Fitting a nanobody to a bacterial thioesterase domain

A surface that mixes greasy side chains with charged and polar ones poses a chemical problem: a binder must cover the former without stripping water from the latter and leaving them unpaired. The target, a bacterial thioesterase domain-containing protein, presented such a surface, and the binder was a nanobody. All structures and effects on binding described here came from prediction, not from laboratory tests.

Target sequence: MTRHDATRINAPRPPPRRIWKQPSDLHTIAILAQGTLGEHLGIRFTEIGPDFLRASMPVDVRTRQPFGRLHGGASCALTEEIASMASWLCLSDPDQEAAVGIQISANHLRGKESGEVTATARPLHLGRSTHVWDVQIEDENQRPLCVARLTLAIIRQASVADTLSDIRPPP

Starting nanobody: QVQLVESGGGLVQPGGRLRLSCAASGFKNDIDAMQWYRQSPGTERELVAAIIIKDGKTDYGDSVKGRFTISRDNAKTTVYLEMNSLKPEDTATYYCSALQKPKFYWGRGTQVTVSS

Predicted structure:
Amino acid sequence: MTRHDATRINAPRPPPRRIWKQPSDLHTIAILAQGTLGEHLGIRFTEIGPDFLRASMPVDVRTRQPFGRLHGGASCALTEEIASMASWLCLSDPDQEAAVGIQISANHLRGKESGEVTATARPLHLGRSTHVWDVQIEDENQRPLCVARLTLAIIRQASVADTLSDIRPPP
Amino acid sequence: QVQLVESGGGLVQPGGRLRLSCAASGFKNDIDAMQWYRQSPGTERELVAAIIIKDGKTDYGDSVKGRFTISRDNAKTTVYLEMNSLKPEDTATYYCSALQKPKFYWGRGTQVTVSS
């Protein structure tokens, strides 16, 4: 093995490229989340990195299952919330495009009885018609509680502009 | 039909003050929130201030806390940005935005230049 090969093996990863196309700030995201399921569950967005989104969710009466541990369904709701918001931030034209969840899978690996969990969404695929997100849900010690995946279809909404173009042809 | 019209930009010395206004018109339904964003050439647009129209709750970007104040008129159709203790770093185009969930509307922007 040469010095160049050893250097490449141990070289720091290049900085991640920014994936967000919408103005990305936690205040705007929080406003968008008002009056939604995520708000009722206590989900809060906590960090926006260049290629990831992070949110917390409490483990309390809102999110517990009957035996006092975090409900698997609440973890799925957290997955849906964080990945759908991340997809929206990646849209080129949210006036004419919508990201719609079409498949979720989750493996619930460990229980948690109190405190908070943290979800991190990272992209697996950001295509023109499909987004796929990997979502890891962890405890305060970064121990995995749930590993999940959300697939969204990117659909083009019929717009008022398209309708008006049909009745007012261009010159 | 929907319009956001910014005004009040201009040239001001460091330490100076400006008041920006944004008049919203043509909205058929209530606006959920209004915001000020700013952008300098070569940078990304950043949040300056936000106000939730119904209850008046405000929020600010870290770089302007304590110097800028967002407010609204009684008719809830105009928002203001009072900018005090202006610094050269505040030089930017300031954009008004209105959120009518899930859609954002944008004004054309008004220039603020802080220079000796």
């Amino acid at each position: 093995m040469t010095r160049h090969d050893a250097t490449r093996i141990n070289a720091p990863r290049p900085p991640p490229r920014r994936i967000w196309k919408q103005p990305s700030d936690l205040h705007t995201i929080a406003i968008l989340a008002q009056g939604t399921l995520g708000e009722h569950l206590g989900i809060r967005f906590t960090e926006i990195g260049p290629d990831f989104l992070r949110a917390s969710m409490p483990v309390d009466v809102r999110t517990r299952q009957p035996f006092g541990r975090l409900h698997g369904g609440a973890s799925c709701a957290l997955t849906e919330e964080i990945a759908s918001m991340a997809s929206w931030l990646c849209l080129s034209d949210p006036d004419q495009e919508a990201a719609v969840g079409i498949q979720i899978s989750a493996n619930h690996l460990r229980g948690k009885e109190s405190g908070e969990v943290t979800a991190t969404a990272r992209p697996l695929h950001l295509g023109r018609s499909t987004h796929v997100w990997d979502v890891q849900i962890e405890d305060e010690n970064q121990r995995p509680l749930c590993v999940a995946r959300l697939t969204l279809a990117i659909i083009r909404q019929a717009s008022v502009a398209d309708t008006l173009s049909d009745i007012r042809p261009p010159p | 039909q929907v319009q956001l019209v910014e005004s009040g930009g201009g040239l001001v010395q460091p330490g100076g003050r400006l008041r920006l206004s944004c008049a919203a018109s043509g909205f058929k339904n209530d606006i959920d929130a209004m915001q000020w964003y700013r952008q300098s050439p070569g940078t990304e647009r950043e949040l300056v201030a936000a106000i939730i129209i119904k209850d008046g709750k405000t929020d600010y970007g870290d770089s302007v806390k304590g110097r800028f104040t967002i407010s609204r008129d009684n008719a809830k159709t105009t928002v203001y940005l009072e900018m005090n203790s202006l610094k050269p770093e505040d030089t930017a185009t300031y954009y008004c935005s209105a959120l009518q969930k899930p859609k954002f509307y944008w004004g054309r922007g008004t220039q603020v230049t802080v220079s000796s």

Numbering runs sequentially along each chain, not by an antibody scheme. Every substitution was in the nanobody, and each mutant was made from and compared with the best design so far, called the reference.

The first mutant changed isoleucine 52 to glutamine and aspartate 59 to glutamate, both in CDR2. Ile52 had grazed target Gln34, while Asp59 packed against and hydrogen-bonded to target His27. Computed binding went up, making this the reference. In a shifted pose, Gln52 packed on Gln34, Glu59 kept both contacts, and the nanobody's Tyr60 backbone also bonded to His27. Better polar pairing may have helped, though neither substitution was isolated.

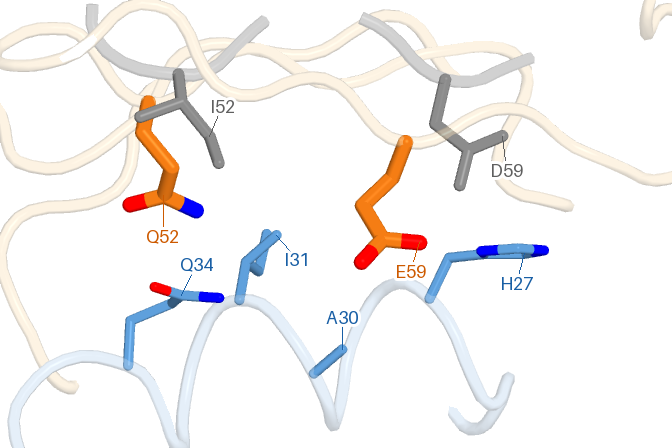
Positions 52 and 59 near His27 and Gln34, with old side chains gray, new ones orange and target residues blue. Only one of the repeated predictions is pictured each time, with dashes for its possible hydrogen bonds; some don't hold up in repeat predictions, and the text doesn't count them.

Next came glutamine 52 to lysine, at the contact with target Gln34, and proline 102 to histidine, where CDR3 brushed target Trp88. The predicted loss was large. No reliable pose emerged, leaving the cause unclear.

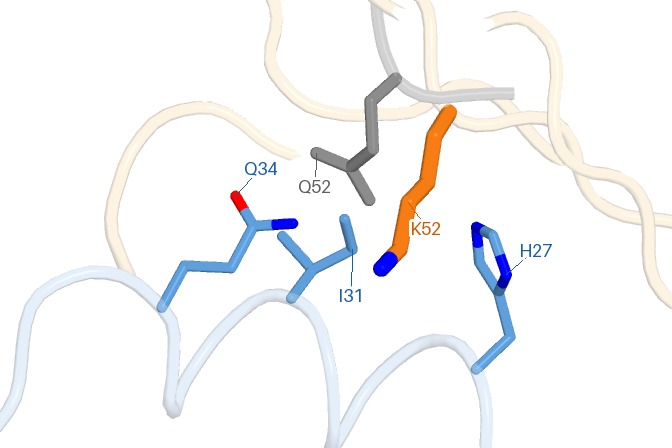
Glutamine 52 to lysine, near target His27, Ile31 and Gln34.

Lysine 28 to glycine removed a CDR1 charge lying near the like-charged target Arg168. It was predicted to be neutral and was not kept. Glycine made no lasting contact, and any repulsion had apparently mattered little.

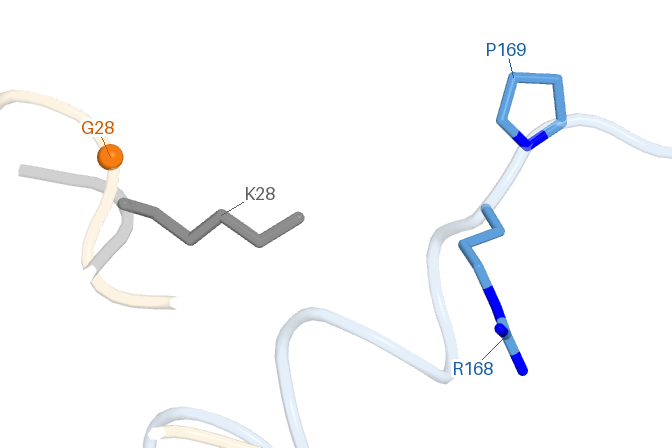
Lysine 28 to glycine, near target Arg168 and Pro169.

Lysine 28 to threonine, again near target Arg168, was paired with lysine 57 to proline, where CDR2 grazed target Gln34. This mutant underperformed in silico. Neither new residue held a contact; proline may have constrained the CDR2 backbone unfavorably.

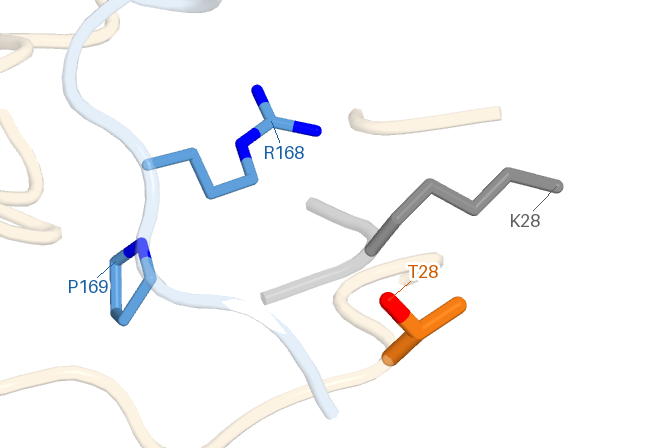
Lysine 28 to threonine, near target Arg168 and Pro169.

Phenylalanine 104 to tryptophan enlarged a CDR3 ring that packed on target Ile31, Leu32 and Trp88. The substitution was expected to reduce affinity. Tryptophan touched target Thr28 and Trp88 but left both aliphatic residues, and the nanobody's Tyr60 lost its hydrogen bond. The larger ring probably fitted the patch less well.

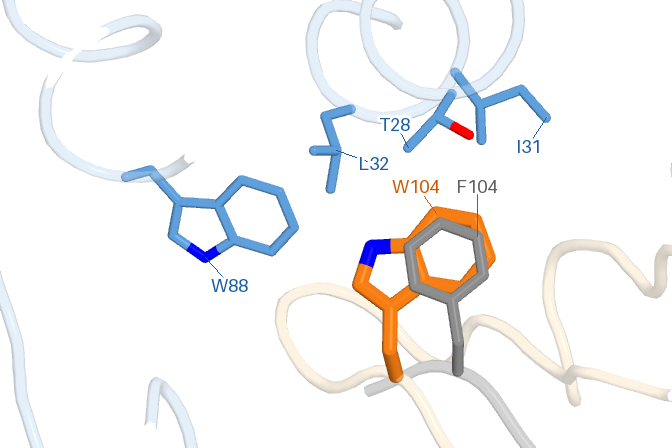
Phenylalanine 104 to tryptophan, among target Thr28, Ile31, Leu32 and Trp88.

Lysine 28 to threonine, beside target Arg168, returned with asparagine 29 to phenylalanine, at a position without a stable contact. Computed binding hardly moved, and the reference stood. Neither new residue engaged the target, which suggested that Pro57 had caused the earlier threonine mutant's decline.

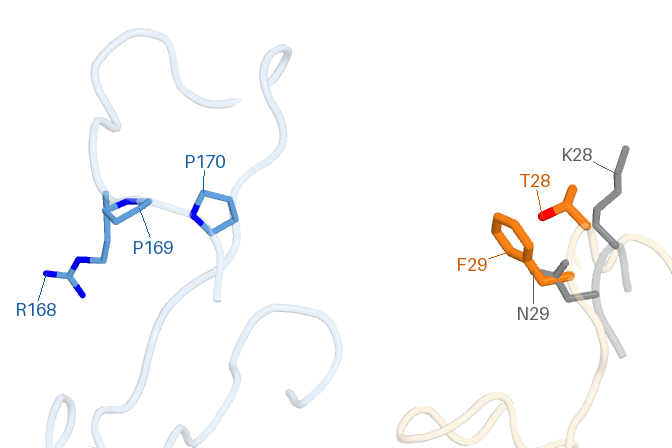
Lysine 28 to threonine and asparagine 29 to phenylalanine, near target Arg168 and Pro169.

Proline 102 to tyrosine and phenylalanine 104 to glycine altered the light touch on target Trp88 and the packing on target Ile31, Leu32 and Trp88. The pair was predicted to be deleterious. In a different pose, Tyr102 lay against target Trp88 and Pro94, and the Gly104 backbone bonded to target Gln22. These contacts apparently could not replace the lost ring.

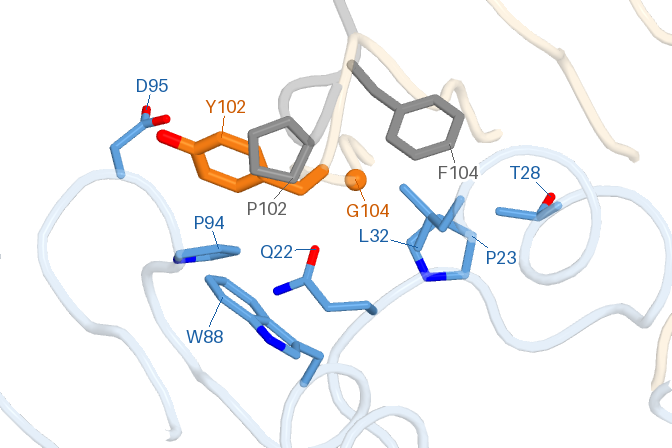
Proline 102 to tyrosine and phenylalanine 104 to glycine, near target Gln22, Trp88 and Pro94.

Proline 102 to alanine, alone, replaced the residue skimming target Trp88. A predicted loss followed. Alanine held no contact, Glu59 stopped packing on target His27, and Lys101 lost its bond to the backbone of target Gln34. Proline's rigidity may have supported this pose.

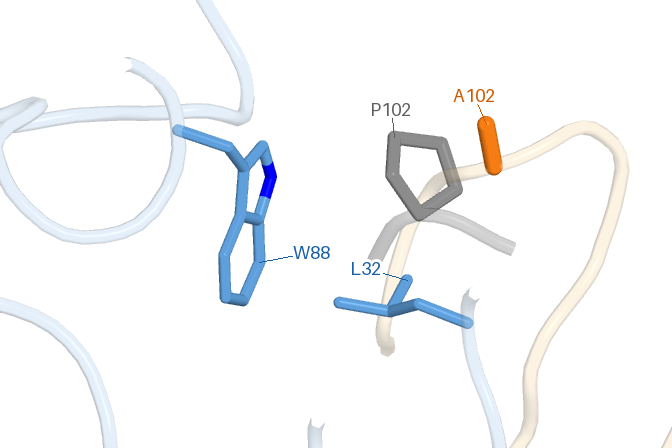
Proline 102 to alanine, near target Leu32 and Trp88.

Lysine 101 to glutamine accompanied proline 102 to arginine. The lysine had packed on target Leu32 and bonded to the Gln34 backbone, while the proline brushed target Trp88. Computed binding went down. The pose shifted and Arg102 reached Leu32, but Gln101 made no stable contact and Phe104 left Leu32. Those losses seemingly outweighed new contacts with target Asp25 and Ile31.

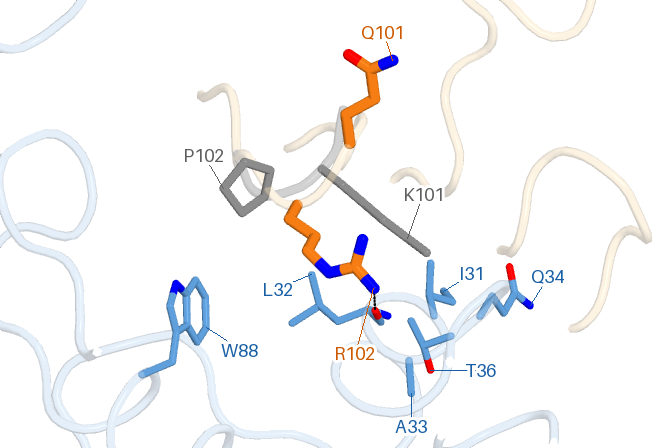
Lysine 101 to glutamine and proline 102 to arginine, near target Leu32, Gln34 and Trp88.

Lysine 57 to glutamate reversed a charge that only grazed target Gln34. The mutant underperformed the reference in silico. Glu57 skimmed target His27 in a shifted pose, and other nanobody residues picked up target Leu164 and Pro170. The contacts did not explain the decline.

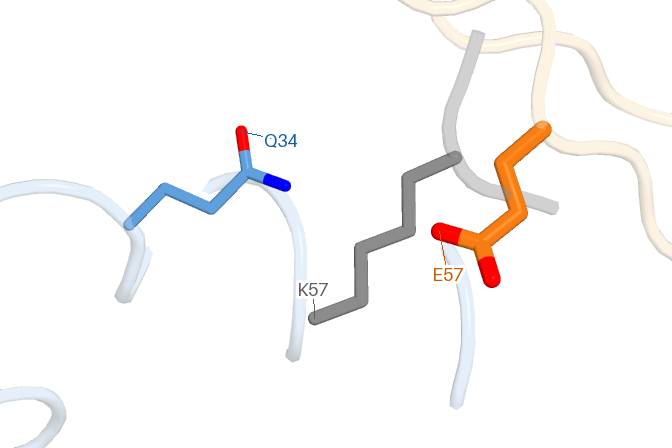
Lysine 57 to glutamate, near target Gln34.

Lysine 103 to arginine was combined with phenylalanine 104 to arginine. The lysine had packed on and formed a salt bridge with target Asp95, and the ring covered target Ile31, Leu32 and Trp88. The mutant outperformed the reference in silico and replaced it. Arg103 kept the salt bridge, and Arg104 hydrogen-bonded to target Thr28. As the pose shifted, the nanobody's Ala33 met target Ile31 and its Gln35 engaged target His27, while its Gln52 and Tyr60 lost contacts. The reseating may have mattered as much as either arginine.

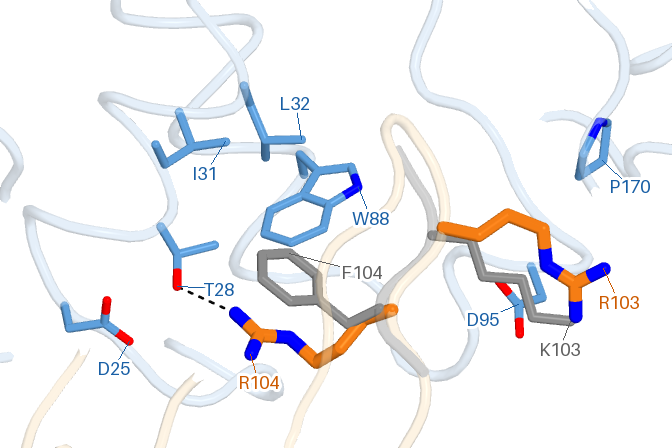
Lysine 103 and phenylalanine 104 to arginine, near target Thr28, Trp88 and Asp95.

Glutamate 59 to lysine, against target His27, came with tyrosine 105 to aspartate, at a CDR3 position lacking a steady contact. Affinity was expected to fall sharply. Without a credible pose, neither charge change could be singled out.

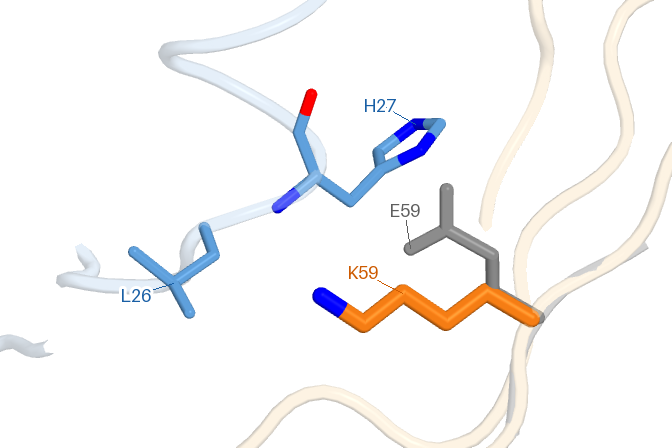
Glutamate 59 to lysine, laid onto the reference pose beside target Leu26 and His27.

Proline 102 to arginine and arginine 104 to asparagine changed residues that now packed on target Leu164 and bonded to target Thr28, respectively. The combination was predicted to be strongly deleterious. No dependable pose was found; asparagine's shorter reach was one possible cause.

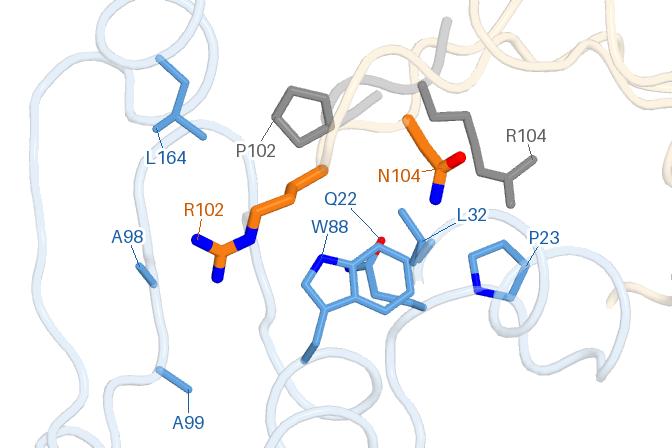
Proline 102 to arginine and arginine 104 to asparagine, near target Trp88 and Leu164.

Leucine 99 to glutamate altered a CDR3 residue resting on target Thr28 and Ile31, while tyrosine 105 to phenylalanine altered one with no regular partner. Computed binding dropped steeply, and the pose was uncertain. Burying a carboxylate against Ile31 would plausibly be costly, although both mutants that changed Tyr105 fared this poorly.

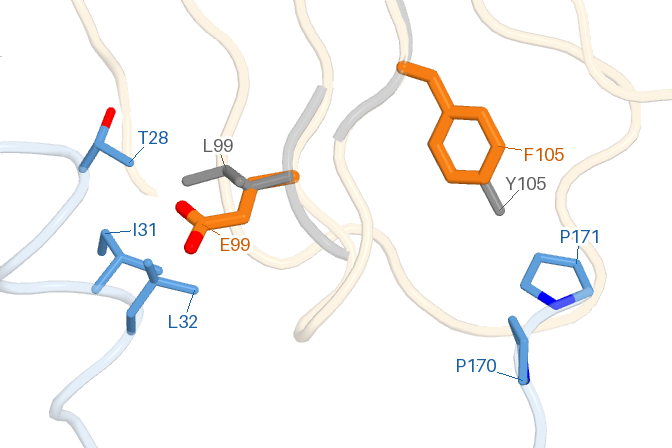
Leucine 99 to glutamate and tyrosine 105 to phenylalanine, laid onto the reference pose near target Thr28, Ile31 and Pro170.

Proline 102 to alanine was tried again, now with the proline resting on target Leu164. It brought a predicted gain and became the reference. The pose shifted, and the Ala102 backbone hydrogen-bonded to target Trp88. Arg104 reached target Gln22 and Trp88, while the nanobody's Gln35 traded target His27 for Thr28. A freer backbone apparently suited the loop carrying two arginines, though it had not suited the earlier one.

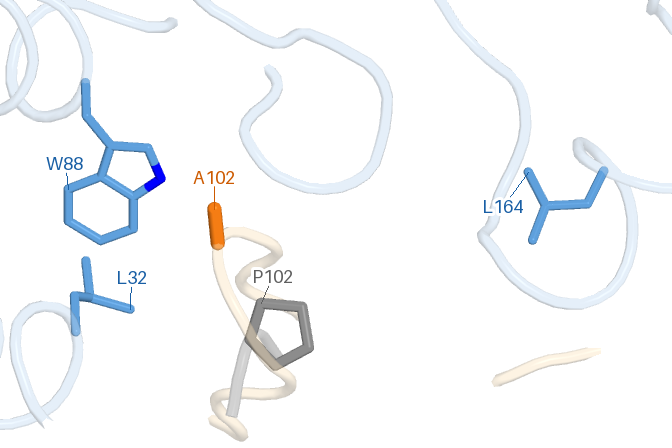
Proline 102 to alanine, near target Leu32, Trp88 and Leu164.

Glutamate 59 to histidine changed a residue packed on target His27. It was predicted to be beneficial and was carried forward. His59 kept the packing, while Arg104 lost its bond to target Thr28. Two imidazole rings might pack favorably, but the contacts offered no clear explanation.

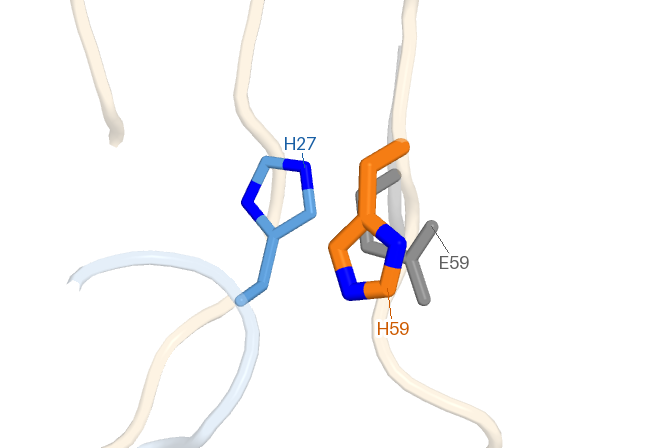
Glutamate 59 to histidine, beside target His27.

Arginine 104 to threonine shortened a residue that hydrogen-bonded to target Gln22, packed on Trp88 and Pro94, and paired backbones with Pro94 and Asp95. The predicted loss was large. Threonine only brushed Trp88, and in the shifted pose other nanobody contacts with target Pro23 and Thr28 disappeared. Arginine's length and polar tip had probably anchored the loop.

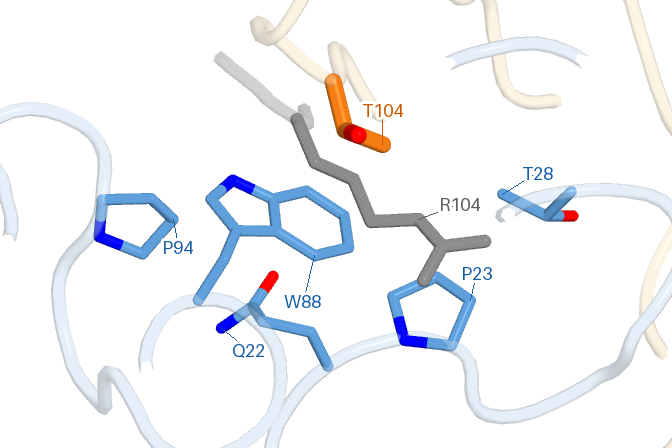
Arginine 104 to threonine, near target Gln22, Trp88 and Pro94.

The best design was therefore the His59 mutant, which also carried Gln52, Ala102, Arg103 and Arg104. It far outperformed the starting nanobody in silico, with a confidently predicted interface.

Final nanobody: QVQLVESGGGLVQPGGRLRLSCAASGFKNDIDAMQWYRQSPGTERELVAAIQIKDGKTHYGDSVKGRFTISRDNAKTTVYLEMNSLKPEDTATYYCSALQKARRYWGRGTQVTVSS

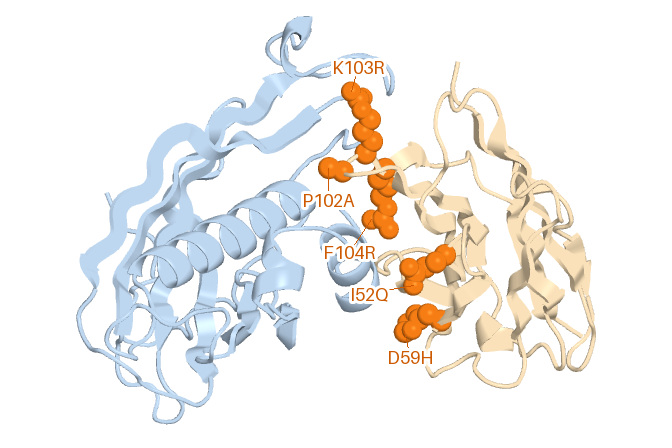
The final complex, with the target pale blue, the nanobody pale orange and side chains differing from the start as orange spheres.

Overall, the predictions favored nonpolar cover for the target's helical patch, surrounded by polar contacts. Nanobody Leu99 covered target Thr28, Ile31, Leu32 and Trp88, helped by Ala33 on Ile31. Position 104 did best with arginine, spanning target Gln22, Trp88 and Pro94, alongside Arg103 bonding to the target's Asp95 backbone and a small residue at 102. In CDR2, histidine at 59 suited target His27, and glutamine at 52 bonded to target Gln34. Unchanged nanobody residues completed the interface: Tyr37 bonded to target Asp25 and Thr28, Gln35 also bonded to Thr28, Glu44 paired with target Arg18, and Trp106 packed on target Pro23.

The predictions disfavored short side chains or tryptophan at 104, replacing Lys57 and, less certainly because they came in pairs, glutamate at 99, lysine at 52 or 59 and bulky residues at 102. Changes at nanobody positions 28 and 29 offered little, and alanine at 102 was favored only once the neighboring arginines were in place.